User: How does a helical minibinder grip a site that mixes nonpolar helix side chains, a glycine-containing loop and an acidic strand? The target is a DUF6036 domain-containing protein.

Target sequence: MKVASIESIARALNDAEVPFIVVGGLAVVAHGYGRHTQDLDLVIRLRPDTIRAAFKALASLGYEPRVPMTAEAFADTVQRASWIREKGMTVLNFHSDQYRDTPIDVFVAEPFDFEVEYQRALVEELAPGVSVRIVQLDTLILLKQQAGRPQDLADIAELRLLHGEAPDAG

Starting binder: SLRADLRAILRDFIKEVKEAIDEAAEALRKAGGEDADDIIEELLERIKLYYLVYKMRNKRAVERHSQ

Here is the predicted structure of the unmutated complex.
Amino acid sequence: MKVASIESIARALNDAEVPFIVVGGLAVVAHGYGRHTQDLDLVIRLRPDTIRAAFKALASLGYEPRVPMTAEAFADTVQRASWIREKGMTVLNFHSDQYRDTPIDVFVAEPFDFEVEYQRALVEELAPGVSVRIVQLDTLILLKQQAGRPQDLADIAELRLLHGEAPDAG
Amino acid sequence: SLRADLRAILRDFIKEVKEAIDEAAEALRKAGGEDADDIIEELLERIKLYYLVYKMRNKRAVERHSQ
């Protein structure tokens, strides 16, 4: 992934007024564990109007779903539930020939209370006028505990070492 | 102290940059030169990202100590 690509994506989403929260590998790096990460992992508010705005904003940068998917299909709660149940889908992957270095994964479910985490997220400025929200450390660790893959367990161990055990140990 | 926090953040950044350099050096040795530009470009992008994070962590440390 490239910093310039992240800036372009964040600018497009912010201009479209799409609320989003950075999770996954970039959030791990943002909390101080500098490991290689390729995908930009996003949680968005899964309302129909937000989904349409997100698809349009991403399309303006040449991003298309890797599987055939319309914004209307993705906005349909029943169809999303069937993809989760029947195919084990956790993210919708977007790819762009213009931004080949920075694939985007959008979560197909809200894995936390979006409004609570949005308000408490770290707000970081990537460039003048370009801000992103990064999930708080405690929620990031919770998401990785739930996923439980080898990289997730390694991330938890490193993040705890860097931050002194538990994020809410106060 | 703020000084201790800033030193730890700097130490973490230097550690991550050294590890990224070591990984790139190993990749260059294994590739035999054919992918060298791509490997170096990836290293530079990793360092840019780590430096951005370093600046963000410093800012947060200063803000915590000013409260």

Model: It has to cover nonpolar surface while finding partners for the polar groups it takes out of water. All structures and outcomes here are model predictions, and experiments might show otherwise.

User: Each candidate is built on the best design so far, the incumbent, and compared with it. What does p.Tyr50Trp do?

Model: Tyr50, in the binder's second helix, lies against target Val29 and Gly34 and hydrogen-bonds to the Gly34 backbone. The candidate ranks worse. Its placement is uncertain, so a poor fit for the larger ring is only an inference.

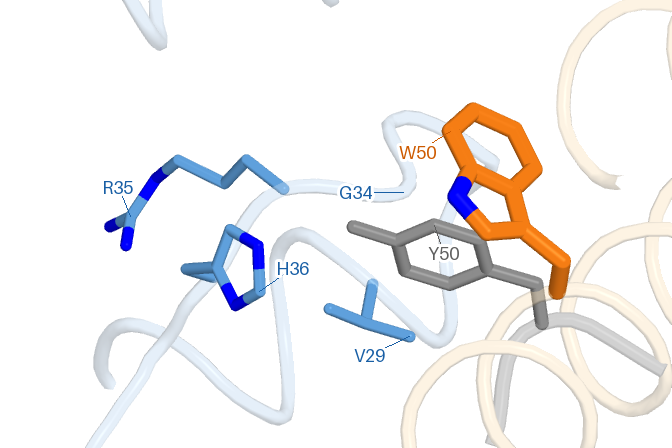
The p.Tyr50Trp edit, with the old side chain gray, the new one orange, and target Val29, Gly34, Arg35 and His36 blue. In every panel, a dashed line is a polar contact in that particular model; some don't hold up in repeat predictions, and the text doesn't count them.

User: And p.Arg60Val?

Model: Binder Arg60, late in the second helix, forms a salt bridge with target Glu124. Predicted affinity is lower. No reliable pose emerges, but valine cannot supply that charge pairing.

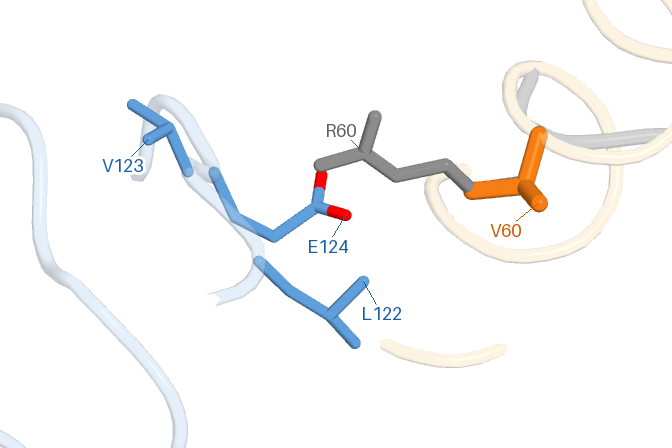
The p.Arg60Val edit, overlaid on the earlier pose near target Leu122 and Glu124.

User: What about p.Leu49Val?

Model: Leu49, on the same binder helix, nestles against target Val3, Leu26 and Val29. This candidate underperforms in silico. Its contacts are unresolved, though valine may be too short for that nonpolar patch.

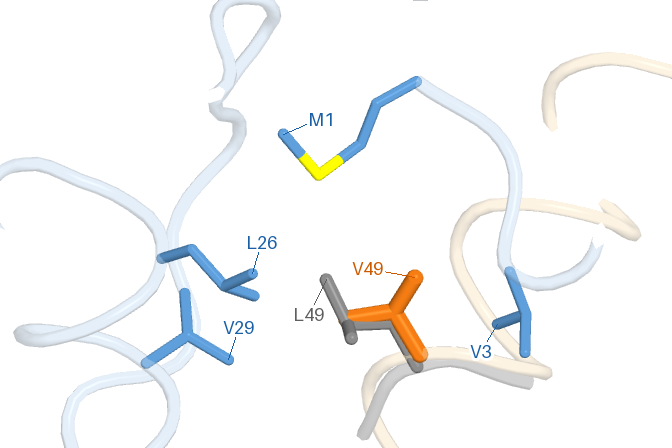
The p.Leu49Val edit beside target Val3, Leu26 and Val29.

User: How does p.Asp12Gln fare?

Model: Asp12, in the binder's first helix, only grazes target Leu162. The candidate ranks better and becomes the incumbent. Gln12 rests on Leu162, while binder Tyr50 gains contact with target Arg35 and a hydrogen bond to its backbone. A longer, neutral side chain probably suits a leucine neighbor better than a carboxylate does.

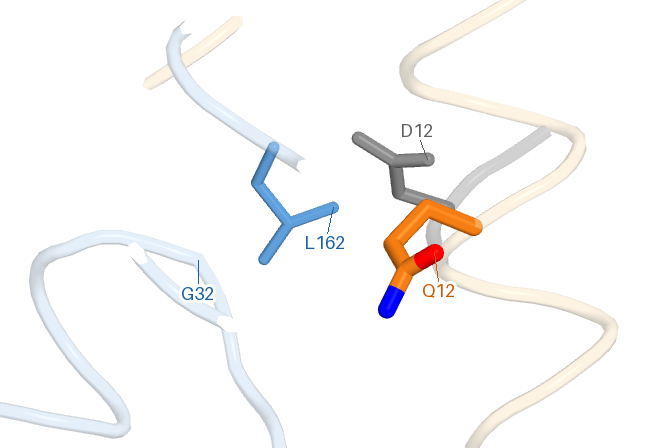
The p.Asp12Gln edit beside target Gly32 and Leu162.

User: What does p.Tyr50Trp do in this background?

Model: Binder Tyr50 now touches target Val29, Gly34 and Arg35, bonding to the Arg35 backbone. The candidate ranks far worse. Trp50 keeps only Gly34, and the binder shifts: its Met56 reaches target Ala30, but its Gln12 and Glu16 lose target Leu162 and Gly34, respectively. The bulky indole may lever the first helix away.

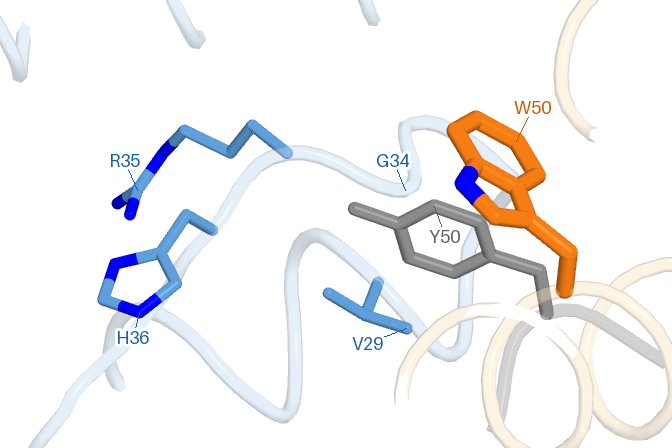
The p.Tyr50Trp edit near target Val29, Gly34 and Arg35.

User: And p.Tyr50Asp?

Model: This replaces the same tyrosine against the target loop, and is predicted to be severely damaging. The binder cannot be placed with confidence. A carboxylate might be unwelcome beside nonpolar surface and backbone carbonyls.

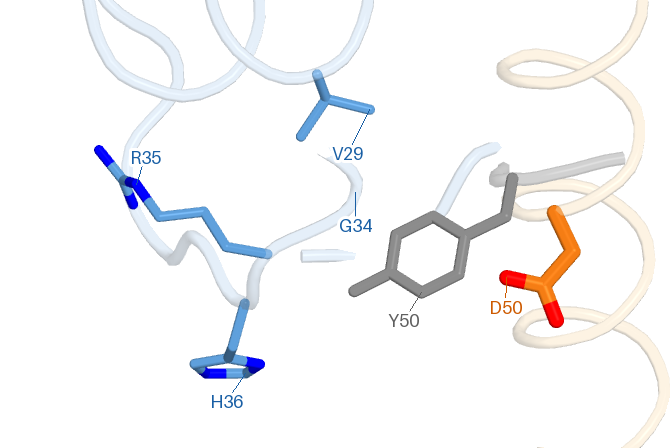
The p.Tyr50Asp edit near target Val29, Gly34 and Arg35.

User: What about p.Tyr50Thr?

Model: Again the contacts at stake are target Val29, Gly34 and Arg35. Predicted affinity is much lower. There is no dependable structure to explain why, although branching close to the backbone makes threonine a poor helix former.

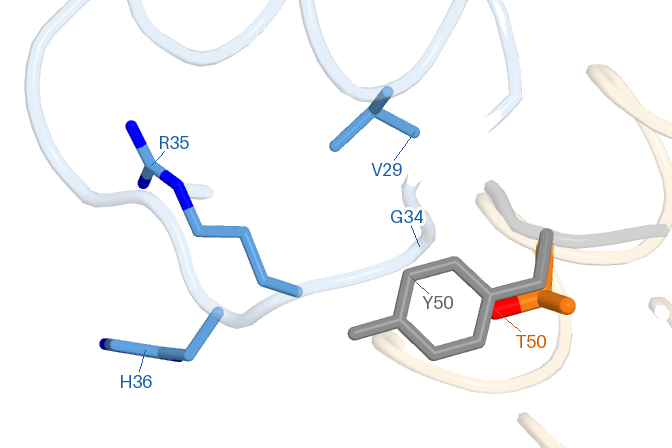
The p.Tyr50Thr edit near target Val29, Gly34 and Arg35.

User: What happens with p.Glu45Trp?

Model: Glu45, in the binder's second helix, touches target Lys2 and hydrogen-bonds to the backbone of target Val3. The candidate is a far poorer predicted binder. Its pose is uncertain, but tryptophan adds bulk and removes a charged acceptor, either of which could matter.

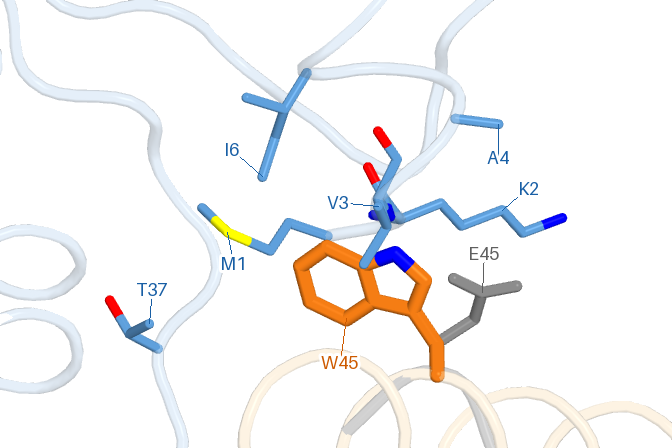
The p.Glu45Trp edit, overlaid on the earlier pose near target Lys2 and Val3.

User: And p.Met56Trp?

Model: Met56, farther along that binder helix, contacts only target Glu124. Predicted affinity is far higher, making this the incumbent. Trp56 spreads across target Ala30, Glu124, Glu125 and Leu126 and hydrogen-bonds to the Glu125 backbone, while binder Arg60 gains a bond to the Ala30 backbone. The indole seems to bridge helix and strand, offering both a broad face and an NH donor.

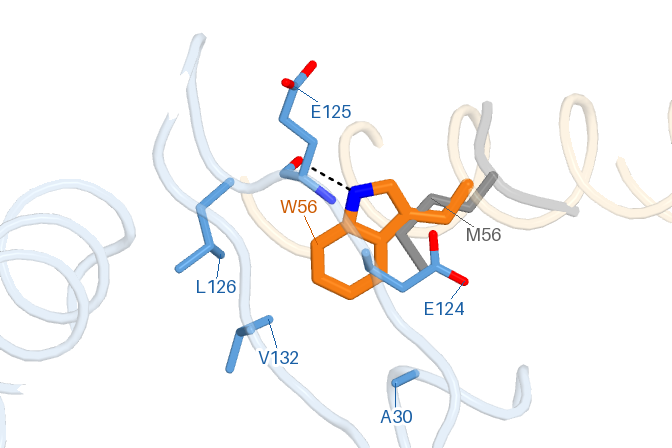
The p.Met56Trp edit among target Ala30, Glu124, Glu125 and Leu126.

User: What does p.Ala36Arg do?

Model: Ala36, in the binder's second helix, has no lasting target contact. The candidate ranks about the same, so the incumbent stays. Arginine finds no partner either, and binder Tyr50 stops leaning on target Arg35 at no evident cost.

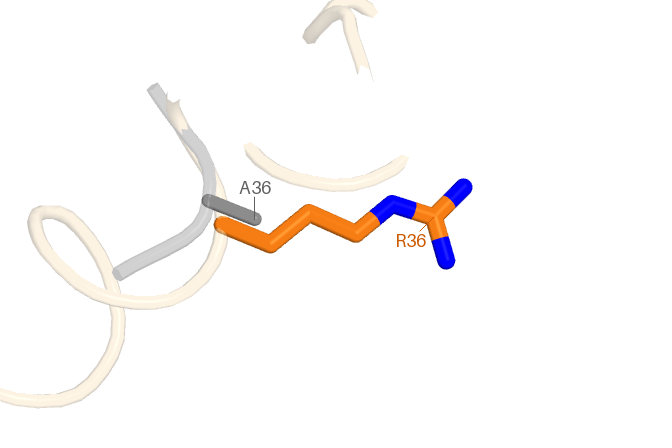
The p.Ala36Arg edit, with no target residue near enough to draw.

User: How about p.Arg11Glu?

Model: Arg11, in the binder's first helix, does not consistently engage the target. The charge reversal is predicted to be tolerated, without gain, and is not kept. Glutamate is equally unengaged, which probably explains the indifference.

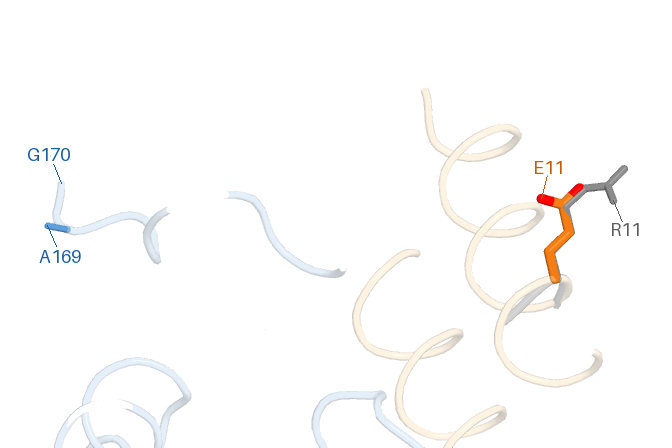
The p.Arg11Glu edit with target Ala169 and Gly170.

User: And p.Trp56Arg?

Model: Binder Trp56 covers target Ala30 and the strand from Glu124 to Leu126. The candidate underperforms heavily in silico. Arg56 touches only Glu124, and binder Arg60 loses its salt bridge and backbone bond, though binder Leu52 picks up target Val3. Positive charge apparently cannot replace the ring's fit, even beside an acidic strand.

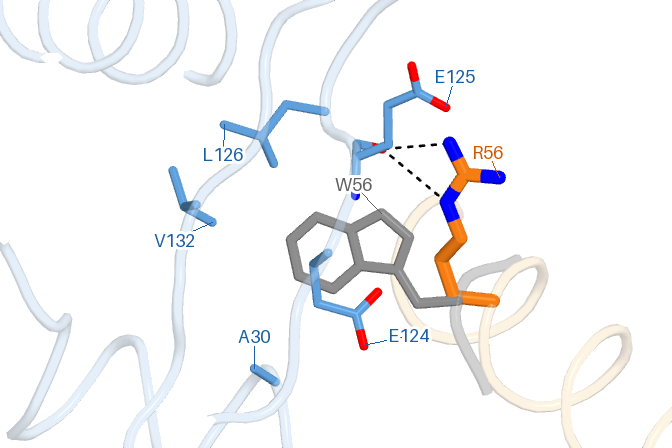
The p.Trp56Arg edit among target Ala30, Glu124, Glu125 and Leu126.

User: What comes of p.Arg46Ser?

Model: Arg46, in the binder's second helix, lies against target His36. This ranks far worse. Serine hardly reaches His36, binder Gln12 and Glu16 lose packing, and binder Tyr50 loses its backbone bond. A new bond from binder Arg57 to the target His31 backbone does not compensate. The long side chain at position 46 may brace the whole loop contact.

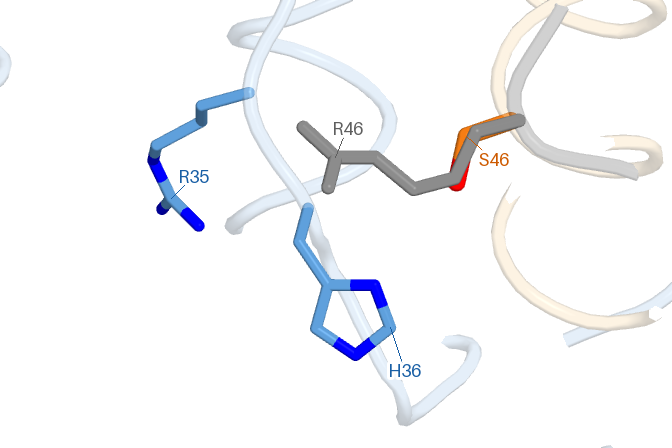
The p.Arg46Ser edit beside target Arg35 and His36.

User: And p.Arg57Leu?

Model: Arg57, on the same binder helix, covers target Gly32. The candidate is a poorer predicted binder. Leucine merely brushes target Ala30 and Gly32, and the binder moves. Its Gln12 and Phe13 engage target Gly34, but packing on target Leu162 and hydrogen bonds to target Arg35 and His36 disappear. Arginine's reach probably helps set the orientation.

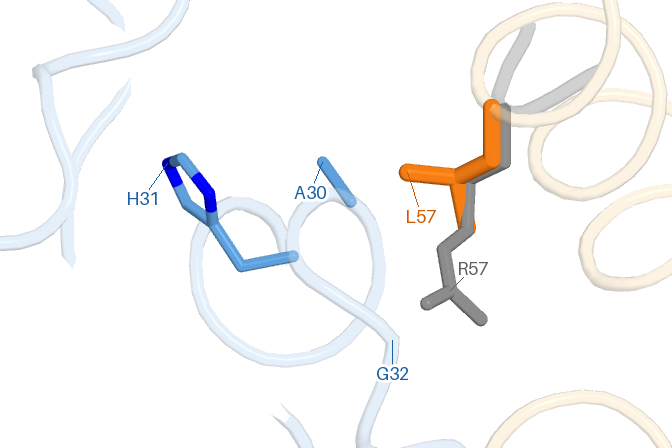
The p.Arg57Leu edit beside target Ala30, His31 and Gly32.

User: What about p.Arg11Val?

Model: Binder Arg11 has no stable partner on the target. Predicted affinity is essentially unchanged, and the incumbent stands. Valine also makes no persistent contact, suggesting that this position contributes little.

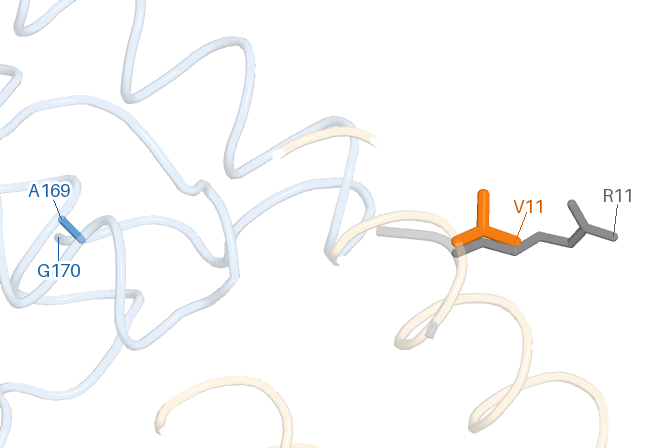
The p.Arg11Val edit with target Ala169 and Gly170.

User: How does p.Glu16Asn fare?

Model: Glu16, in the binder's first helix, touches target Gly34 and bonds to its backbone. The candidate outperforms the incumbent in silico and replaces it. Asn16 keeps those interactions and adds a bond to the backbone of target Gly32, although binder Tyr50 loses its packing on target Arg35 and binder Arg60 its bond to target Ala30. An amide both donates and accepts hydrogen bonds, which likely suits exposed glycine backbone.

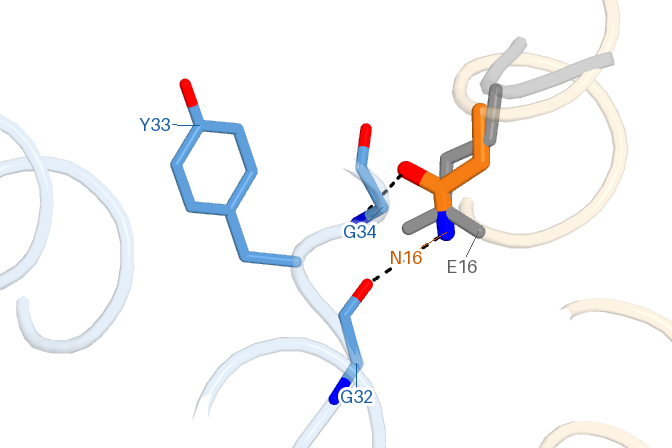
The p.Glu16Asn edit beside target Gly32, Tyr33 and Gly34.

User: And p.Asn58Val?

Model: Asn58, in the binder's second helix, makes no sustained target contact. The candidate ranks about level and is not carried forward. Valine likewise stays out of the interface.

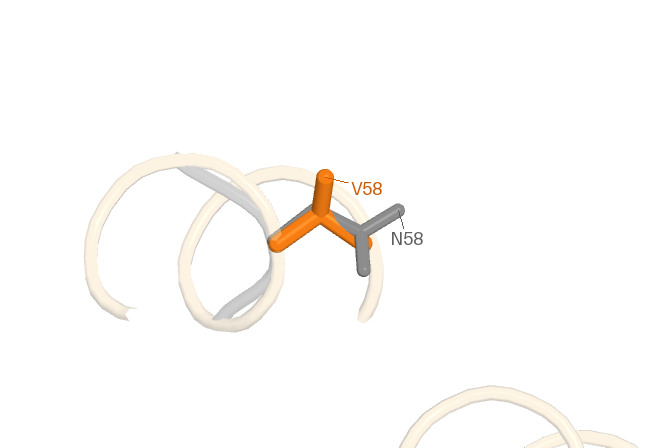
The p.Asn58Val edit, with no target residue close enough to show.

User: What does p.Tyr50Asn do?

Model: In this incumbent, binder Tyr50 rests on target Val29 and Gly34. The edit is predicted to be tolerated, ranking about the same, and is not kept. Asn50 only skims those residues, while binder Arg46 gains contact with target Arg35 and a bond to the Gly34 backbone. That may compensate, or binder Trp56 and Asn16 may make the ring less necessary. Aspartate and threonine appear only in an earlier background, so the comparison is indirect.

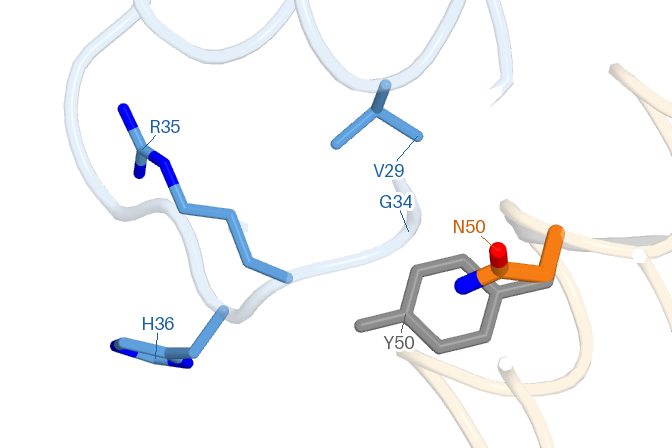
The p.Tyr50Asn edit near target Val29, Gly34 and Arg35.

User: And p.Tyr50Phe?

Model: This removes the hydroxyl from the ring lying on target Val29 and Gly34. Predicted affinity holds about steady, and the incumbent remains. Phe50 keeps both contacts, so the hydroxyl seems dispensable here. Binder Arg46 bonds to the Gly34 backbone and binder Leu52 meets target Leu126, while binder Trp56 loses target Ala30.

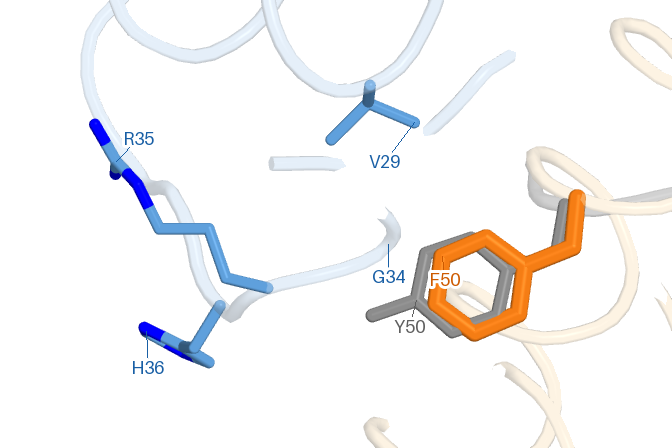
The p.Tyr50Phe edit near target Val29, Gly34 and Arg35.

User: Which design ranks best overall?

Model: The one carrying p.Asp12Gln/p.Glu16Asn/p.Met56Trp. It ranks far better than the start, and its interface is confidently modelled.

Final sequence: SLRADLRAILRQFIKNVKEAIDEAAEALRKAGGEDADDIIEELLERIKLYYLVYKWRNKRAVERHSQ

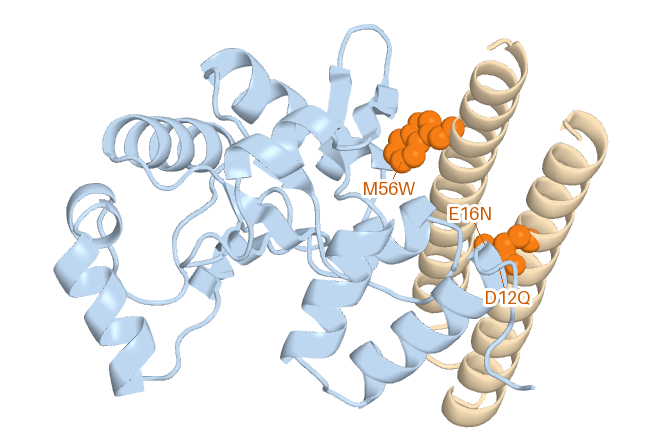
The final complex, with the target pale blue, the binder pale orange, and side chains that differ from the start as orange spheres.

User: What does this target want from a binder?

Model: The predictions favor a second helix with tryptophan at 56, spanning target Ala30 and the Glu124 to Leu126 strand, and leucine at 49 against target Val3, Leu26 and Val29. Binder Val53 extends that nonpolar contact, though no edit tests it. Around this core they favor long, charged side chains: glutamate at 45 by target Lys2, and arginines at 46, 57 and 60 for target His36, Gly32 and Glu124, respectively. On the first helix they prefer neutral amides to acids, with glutamine at 12 on target Leu162 and asparagine at 16 bonding to the loop backbone.

They argue against shortening binder Leu49 or those arginines, and against tryptophan at 45 or arginine at 56. Binder position 50 accepts tyrosine, phenylalanine or asparagine in the final background, whereas tryptophan, aspartate and threonine are predicted to be damaging in earlier ones. Binder positions 11, 36 and 58 lie outside the modelled interface, and the edits tried there make little difference.